# Substitutions in a nanobody against holo-[acyl-carrier-protein] synthase

The target was holo-[acyl-carrier-protein] synthase: MIAGIGIDVAEIDRIKRAVEKTPSFINKVLTKGEQAQLATLKNQRYYEYIAGRFSLKEAYSKALGTGIGRHVSFLDVEIIDNELGQPVVVSHPFDGPAHASVSHTGQLVFTEVILEKGE

The starting nanobody, numbered sequentially rather than by an antibody scheme, was: DVQLVESGGGLVQPGGSLRLSCAASGFIFGIFAMGWFRQAPGKEREFIGAIPISVGPTFYAVSVKGRFTISRDNSKNTLYLQMNSLRPEDTAVYYCAAFRKIPGSNYAYPYWGQGTLVTVSS

Predicted complex (target, then binder):
Amino acid sequence: MIAGIGIDVAEIDRIKRAVEKTPSFINKVLTKGEQAQLATLKNQRYYEYIAGRFSLKEAYSKALGTGIGRHVSFLDVEIIDNELGQPVVVSHPFDGPAHASVSHTGQLVFTEVILEKGE
Amino acid sequence: DVQLVESGGGLVQPGGSLRLSCAASGFIFGIFAMGWFRQAPGKEREFIGAIPISVGPTFYAVSVKGRFTISRDNSKNTLYLQMNSLRPEDTAVYYCAAFRKIPGSNYAYPYWGQGTLVTVSS
């Protein structure tokens, strides 16, 4: 049973500017586990990753907000790429499965989060 | 094969309005969003906004928020861009885009229309 769906779009260049302007941006948006993955990335992929995680967490909050509101921060959700490069929600406050999808172009990141009702 | 045909471009006075249309056909499995972009002479292609194919909110670039509105008519498979309070800086070729997931990848493949020219000048 679907408990919530959230969709988000982020401009990669906007995220790049935010990171460059605000040194604490990465620490406020990414968990330590996510930062460990980020450390292996360079150039465009570096900013794609940050934009992807920012956008996924926005999508997550939208999916949750259809039920309970604004009780989620960026660091309450951790999303790690598995061995196949697929985003997996490994820690999050909703009691039930969360599924993440990321797609990007050279300019945009499109994200979706689906929350399922737990048993 | 996805085909996107933009129309509605033209010459308009500053402060005026214009409505662009994008007729879409030939959609294949994996198309998940559509959007509008523009490219002014000598500049990089600029994102304007996007809308999911499924249910979801419309997204806008900061530069056009409050002035431009994207809408979609599912019965006609047509995407619209309503542009209000136009300025000379809005002069560009406007492109419709559709985005397809690439199986086994995090990349999306963009299909582009041929573009329609909007000129804002007195």

Every structure and binding effect described here was predicted by computation, not measured.

## N106Y in CDR3

The N106Y variant underperformed the starting design, the first baseline, by a wide margin in silico. Binder N106 had hydrogen-bonded through its side chain to the backbone of target G85, and through its own backbone to target H104. Tyrosine probably could not stand in for the small amide, but the variant could not be placed reliably on the target, so its contacts were unknown.

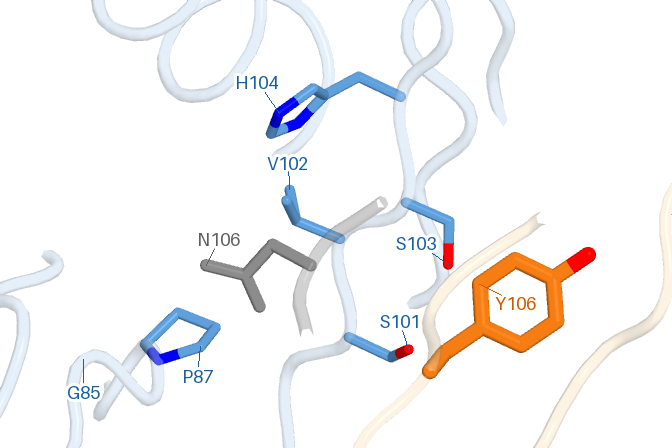
N106Y laid onto the earlier pose near target G85 and H104, with the old side chain gray, the new one orange and target residues blue. Dashes in these pictures mark polar contacts in a single prediction; the text follows the consensus of the predictions, so the two can differ.

## P57E in CDR2

With P57E, the nanobody greatly outperformed the baseline in silico. The proline had only grazed target I7 and K62, whereas glutamate formed a salt bridge with K62, a helix residue. That charge pairing was the likeliest source of the gain, although binder V55 also settled against target I7, and binder Y107 gained a hydrogen bond to target E48. P57E was carried forward.

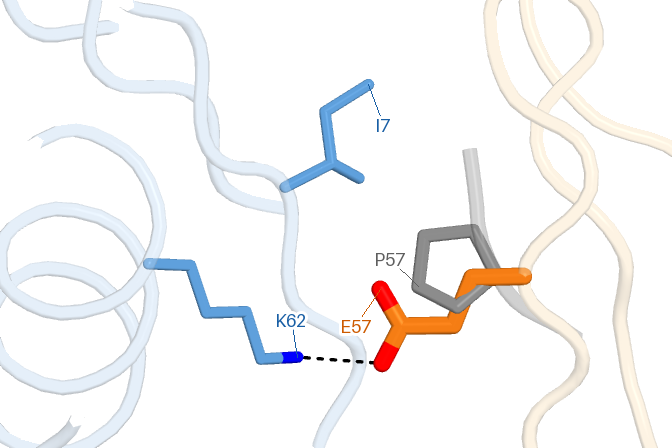
P57E beside target I7 and K62.

## P110E in CDR3

P110E produced a variant that underperformed severely in silico. Binder P110 had made no lasting contact with the target, and the glutamate variant yielded no dependable model of the complex. The contacts therefore offered no explanation, and the baseline kept its proline.

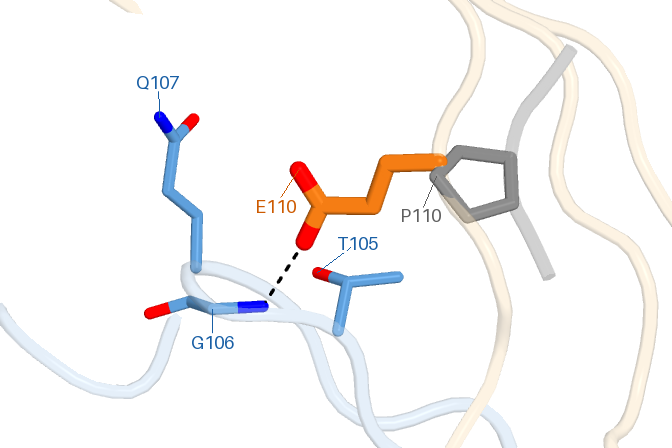
P110E with target T105, G106 and Q107.

## P52A in CDR2

The P52A substitution outperformed the baseline in silico and was kept alongside P57E. Alanine rested against target I7 just as proline had, while hydrogen bonds were lost from binder N106 to target H104 and from binder Y107 to target E48. These contacts did not account for the improvement. One possibility was that removing proline's ring, which restricts the backbone, let CDR2 sit more comfortably.

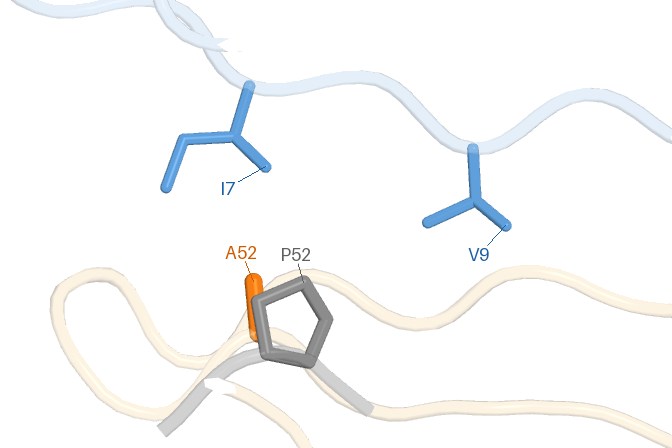
P52A next to target I7 and V9.

## F59H in CDR2

In silico, F59H underperformed the baseline. Binder F59 had lain across I7, D8 and V9 on a target strand; histidine kept D8 and V9 but lost I7. A smaller, more polar ring was probably a poorer cover for this partly hydrophobic stretch, and phenylalanine stayed.

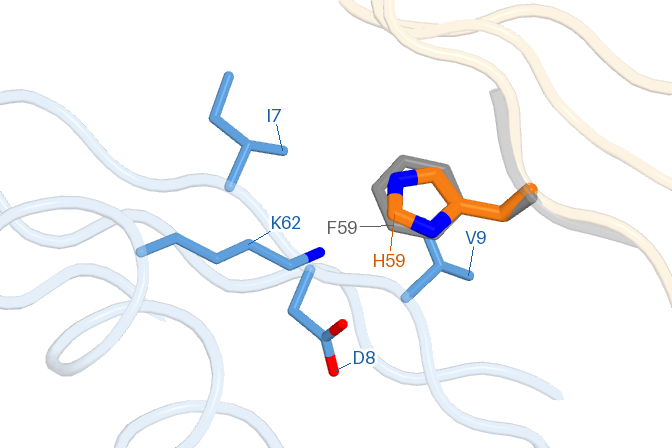
F59H with target I7, D8, V9 and K62.

## N106G in CDR3

The variant carrying N106G underperformed heavily in silico and was dropped. Glycine retained a backbone hydrogen bond to target H104 but had no side chain to reach target G85. The whole pose shifted: binder A33, F47 and V55 left target F110, E11 and I7, respectively, while binder F32 met target T111 and E112, and F47 met target F110. This suggested that asparagine helped hold the nanobody in register.

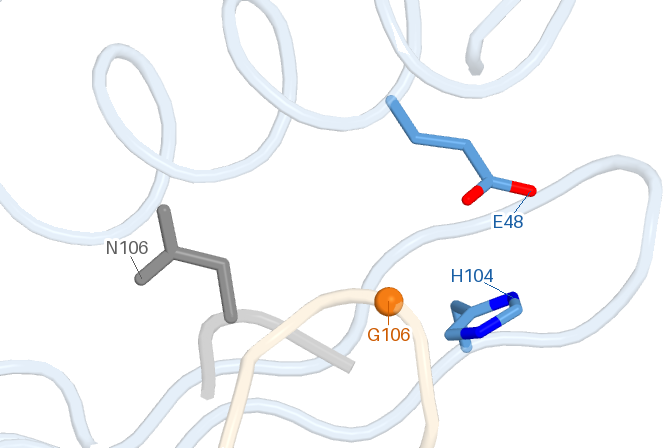
N106G near target E48 and H104, with the old binder laid onto the new pose.

## V55P in CDR2

V55P underperformed in silico, leaving the baseline unchanged. Both valine and proline touched target I7, and binder E57 even gained a contact with that residue. The contacts alone did not explain the decline, though proline may have imposed an awkward shape on the loop.

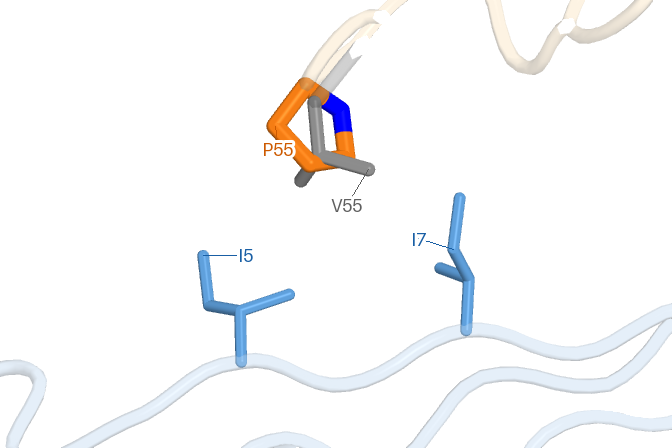
V55P beside target I5 and I7.

## F32Y in CDR1

After F32Y, the design greatly underperformed the baseline in silico, so the substitution was discarded. Either ring leaned against target F110, and no change in contacts accounted for the loss. Tyrosine differs only by a hydroxyl, which may have been costly to bury without a hydrogen-bonding partner.

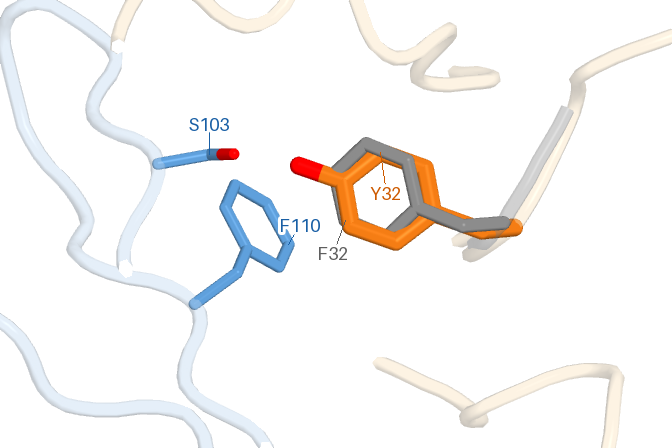
F32Y with target S103 and F110.

## F32V in CDR1

The F32V variant underperformed in silico and was not kept. Valine only brushed target F110, against which phenylalanine had nestled, so it was probably too short to fill the space. Elsewhere, binder F37 gained contact with target Q107 and binder F99 with target L108, while binder K101 moved its hydrogen bond from target S101 to the V102 backbone. These adjustments apparently did not compensate.

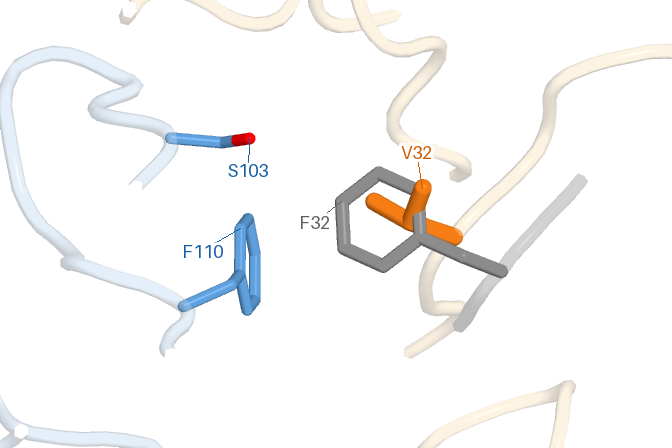
F32V with target S103 and F110.

## P110E in CDR3

Made on the baseline containing P52A and P57E, P110E outperformed in silico and was carried forward. Where proline had lacked a steady partner, binder E110 lay against target T105 and hydrogen-bonded to the backbone of target G106, plausibly securing that loop. Binder F32 and F37 gained contacts with target S103 and Q107, respectively, although binder E44 came near the similarly charged target D13.

The same substitution had fared very poorly before, on a baseline that differed only at binder position 52. Its predicted effect thus depended on the rest of the sequence.

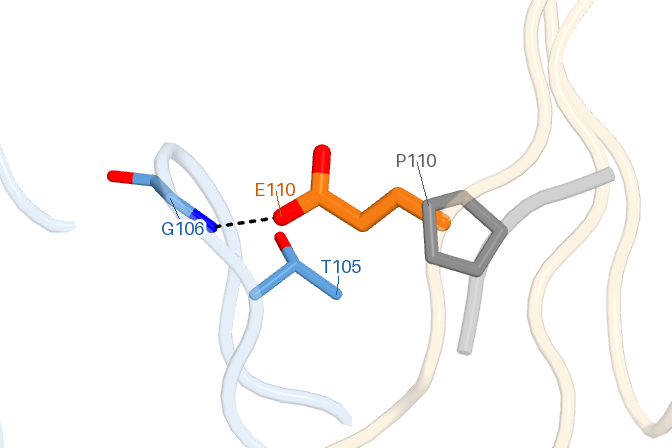
P110E beside target T105 and G106.

## N106F in CDR3

N106F underperformed the new baseline in silico. Phenylalanine preserved the backbone hydrogen bonds with target H104 and pressed against target G85 and H104, but its ring could not donate asparagine's hydrogen bond to G85. Together with the tyrosine and glycine results, this pointed to a need for that particular polar contact, and N106 remained.

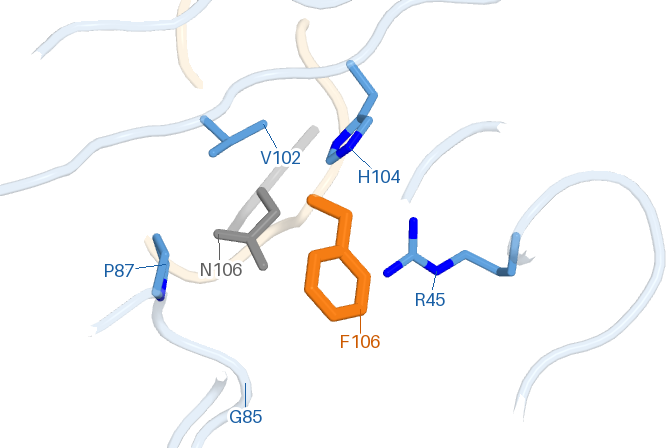
N106F among target G85, P87, V102 and H104.

## A52Y in CDR2

The A52Y variant performed on a par with the baseline in silico, and alanine was retained. Tyrosine kept the contact with target I7, reached target V9, F110 and E112, and hydrogen-bonded to the target T111 backbone. Binder E57 also touched target I7 and binder K101 formed a salt bridge with target E112, while binder N106 lost a backbone hydrogen bond to target H104. The position evidently had room for a large residue, but the added contacts brought no net benefit.

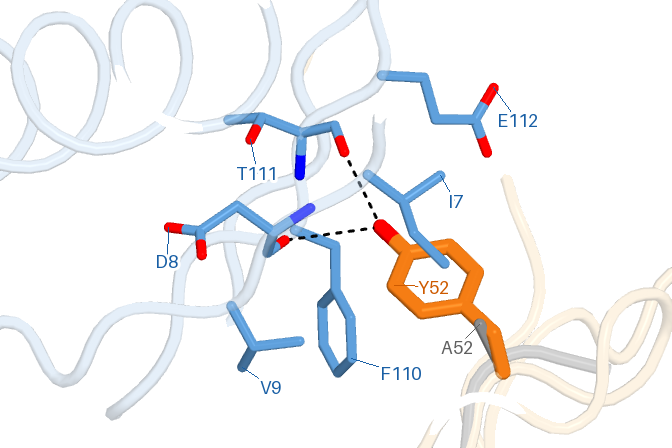
A52Y with target I7, V9, F110, T111 and E112.

## F32I in CDR1

F32I roughly matched the baseline in silico and was not adopted. Isoleucine gave up phenylalanine's contact with target S103 but stayed against target F110. Although valine and tyrosine had been tried on an earlier baseline, the series suggested that a nonpolar side chain with enough reach mattered more than an aromatic ring.

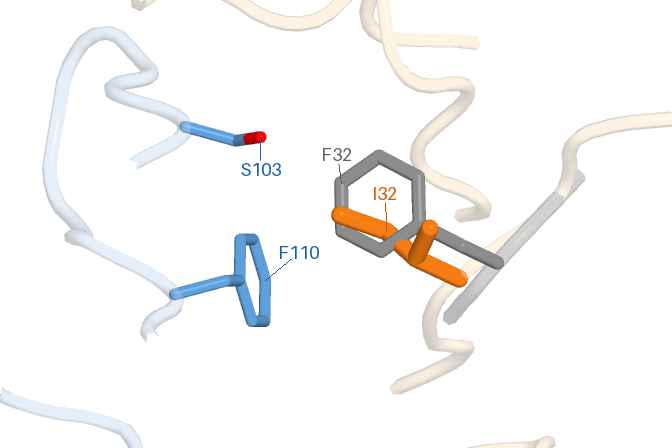
F32I with target S103 and F110.

## S105E in CDR3

With S105E, the nanobody underperformed in silico, so serine stayed. Binder S105 had made only glancing contact with target V102, and glutamate found no stable partner. So small a change in contacts explained little, though an unpaired charge beside binder N106 may have been unfavorable.

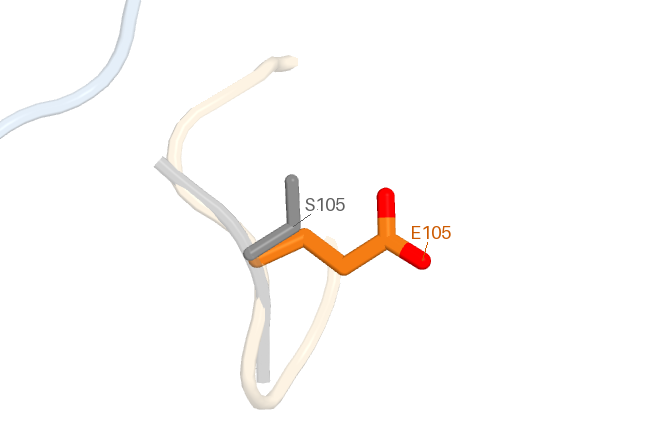
S105E, with no target residue close enough to be drawn.

## F59L in CDR2

The F59L substitution underperformed by a large margin in silico and was set aside. Like histidine, leucine held on to target D8 and V9 but lost target I7. Because leucine is nonpolar, hydrophobicity alone seemed insufficient; the broad, flat phenyl ring was probably needed to span this strand.

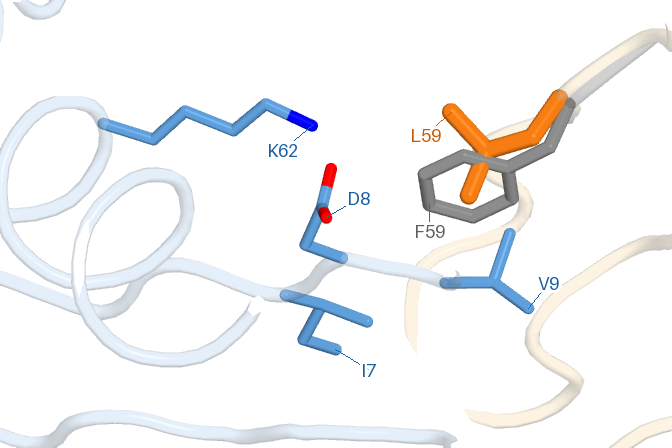
F59L with target I7, D8, V9 and K62.

## F99I in CDR3

In silico, the F99I variant underperformed the baseline, and F99 was kept. Isoleucine still contacted target T105 and F110, but the surroundings changed. Binder F32 and K101 lost their interactions with target S103, and binder E110 lost its hydrogen bond to target G106, although K101 gained a salt bridge with target E112. The larger ring may have helped position the other interface residues.

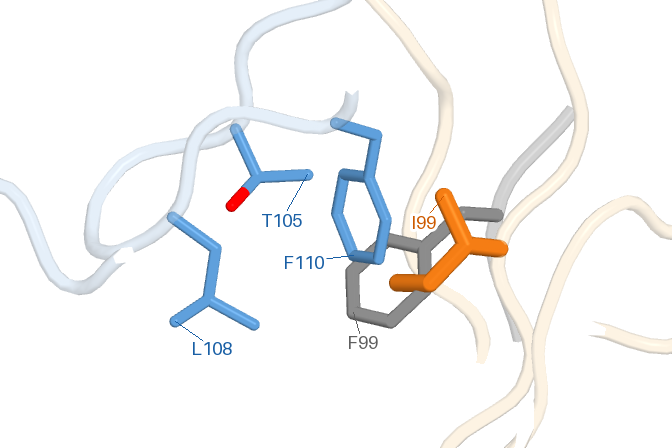
F99I among target T105, L108 and F110.

## Y107P in CDR3

Y107P underperformed sharply in silico and was rejected. Binder Y107 had rested against target E48 and H104 and hydrogen-bonded to E48, whereas proline kept only the H104 contact. The adjacent binder N106 also lost its bond to target G85 and a backbone bond to H104. Besides removing a useful side chain, proline probably distorted this part of the loop.

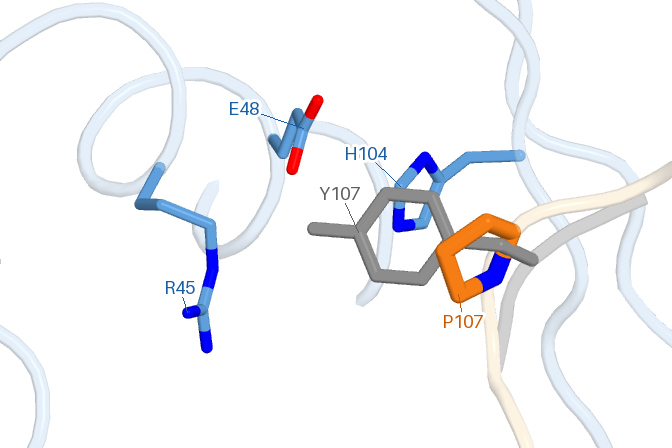
Y107P near target R45, E48 and H104.

## The design with P52A, P57E and P110E

The best design of the series combined P52A, P57E and P110E. It far outperformed the starting nanobody in silico, and its interface was predicted with confidence.

Its sequence was: DVQLVESGGGLVQPGGSLRLSCAASGFIFGIFAMGWFRQAPGKEREFIGAIAISVGETFYAVSVKGRFTISRDNSKNTLYLQMNSLRPEDTAVYYCAAFRKIPGSNYAYEYWGQGTLVTVSS

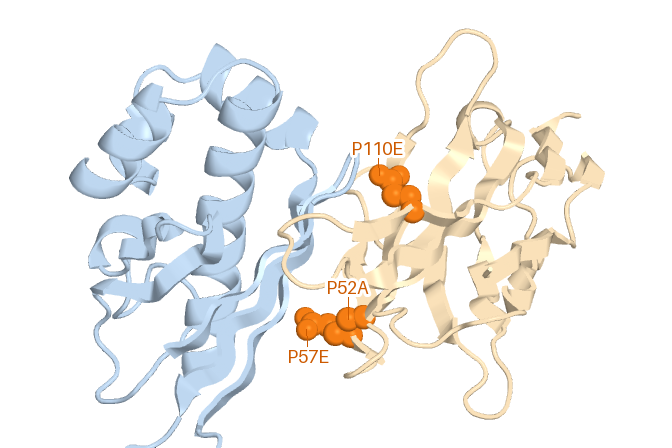
The whole final complex, with the target pale blue, the binder pale orange and the side chains that differ from the start as orange spheres.

## What this target wants from a binder

The predictions favored nonpolar cover over the target's strands. Phenylalanine was preferred at binder position 59, across target I7 to V9, and at 99, against target T105 and F110. Binder position 32 accepted phenylalanine or isoleucine against F110. Framework residues F37 and F47 covered target L108 but were never varied.

Around that core, the predictions favored polar side chains with definite partners: binder E57 with target K62, binder N106 with the target G85 backbone, and binder Y107 with target E48. Binder E110 suited the target loop at T105 and G106, but only once A52 was present. The CDR3 backbone at 106 and 108 also paired with that of target H104.

The predictions disfavored proline at binder positions 52, 55, 57 and 107, every tested replacement of N106, histidine or leucine at 59, isoleucine at 99, tyrosine or valine at 32, and glutamate at 105. Extra contacts alone, as with tyrosine at 52, did not improve predicted binding.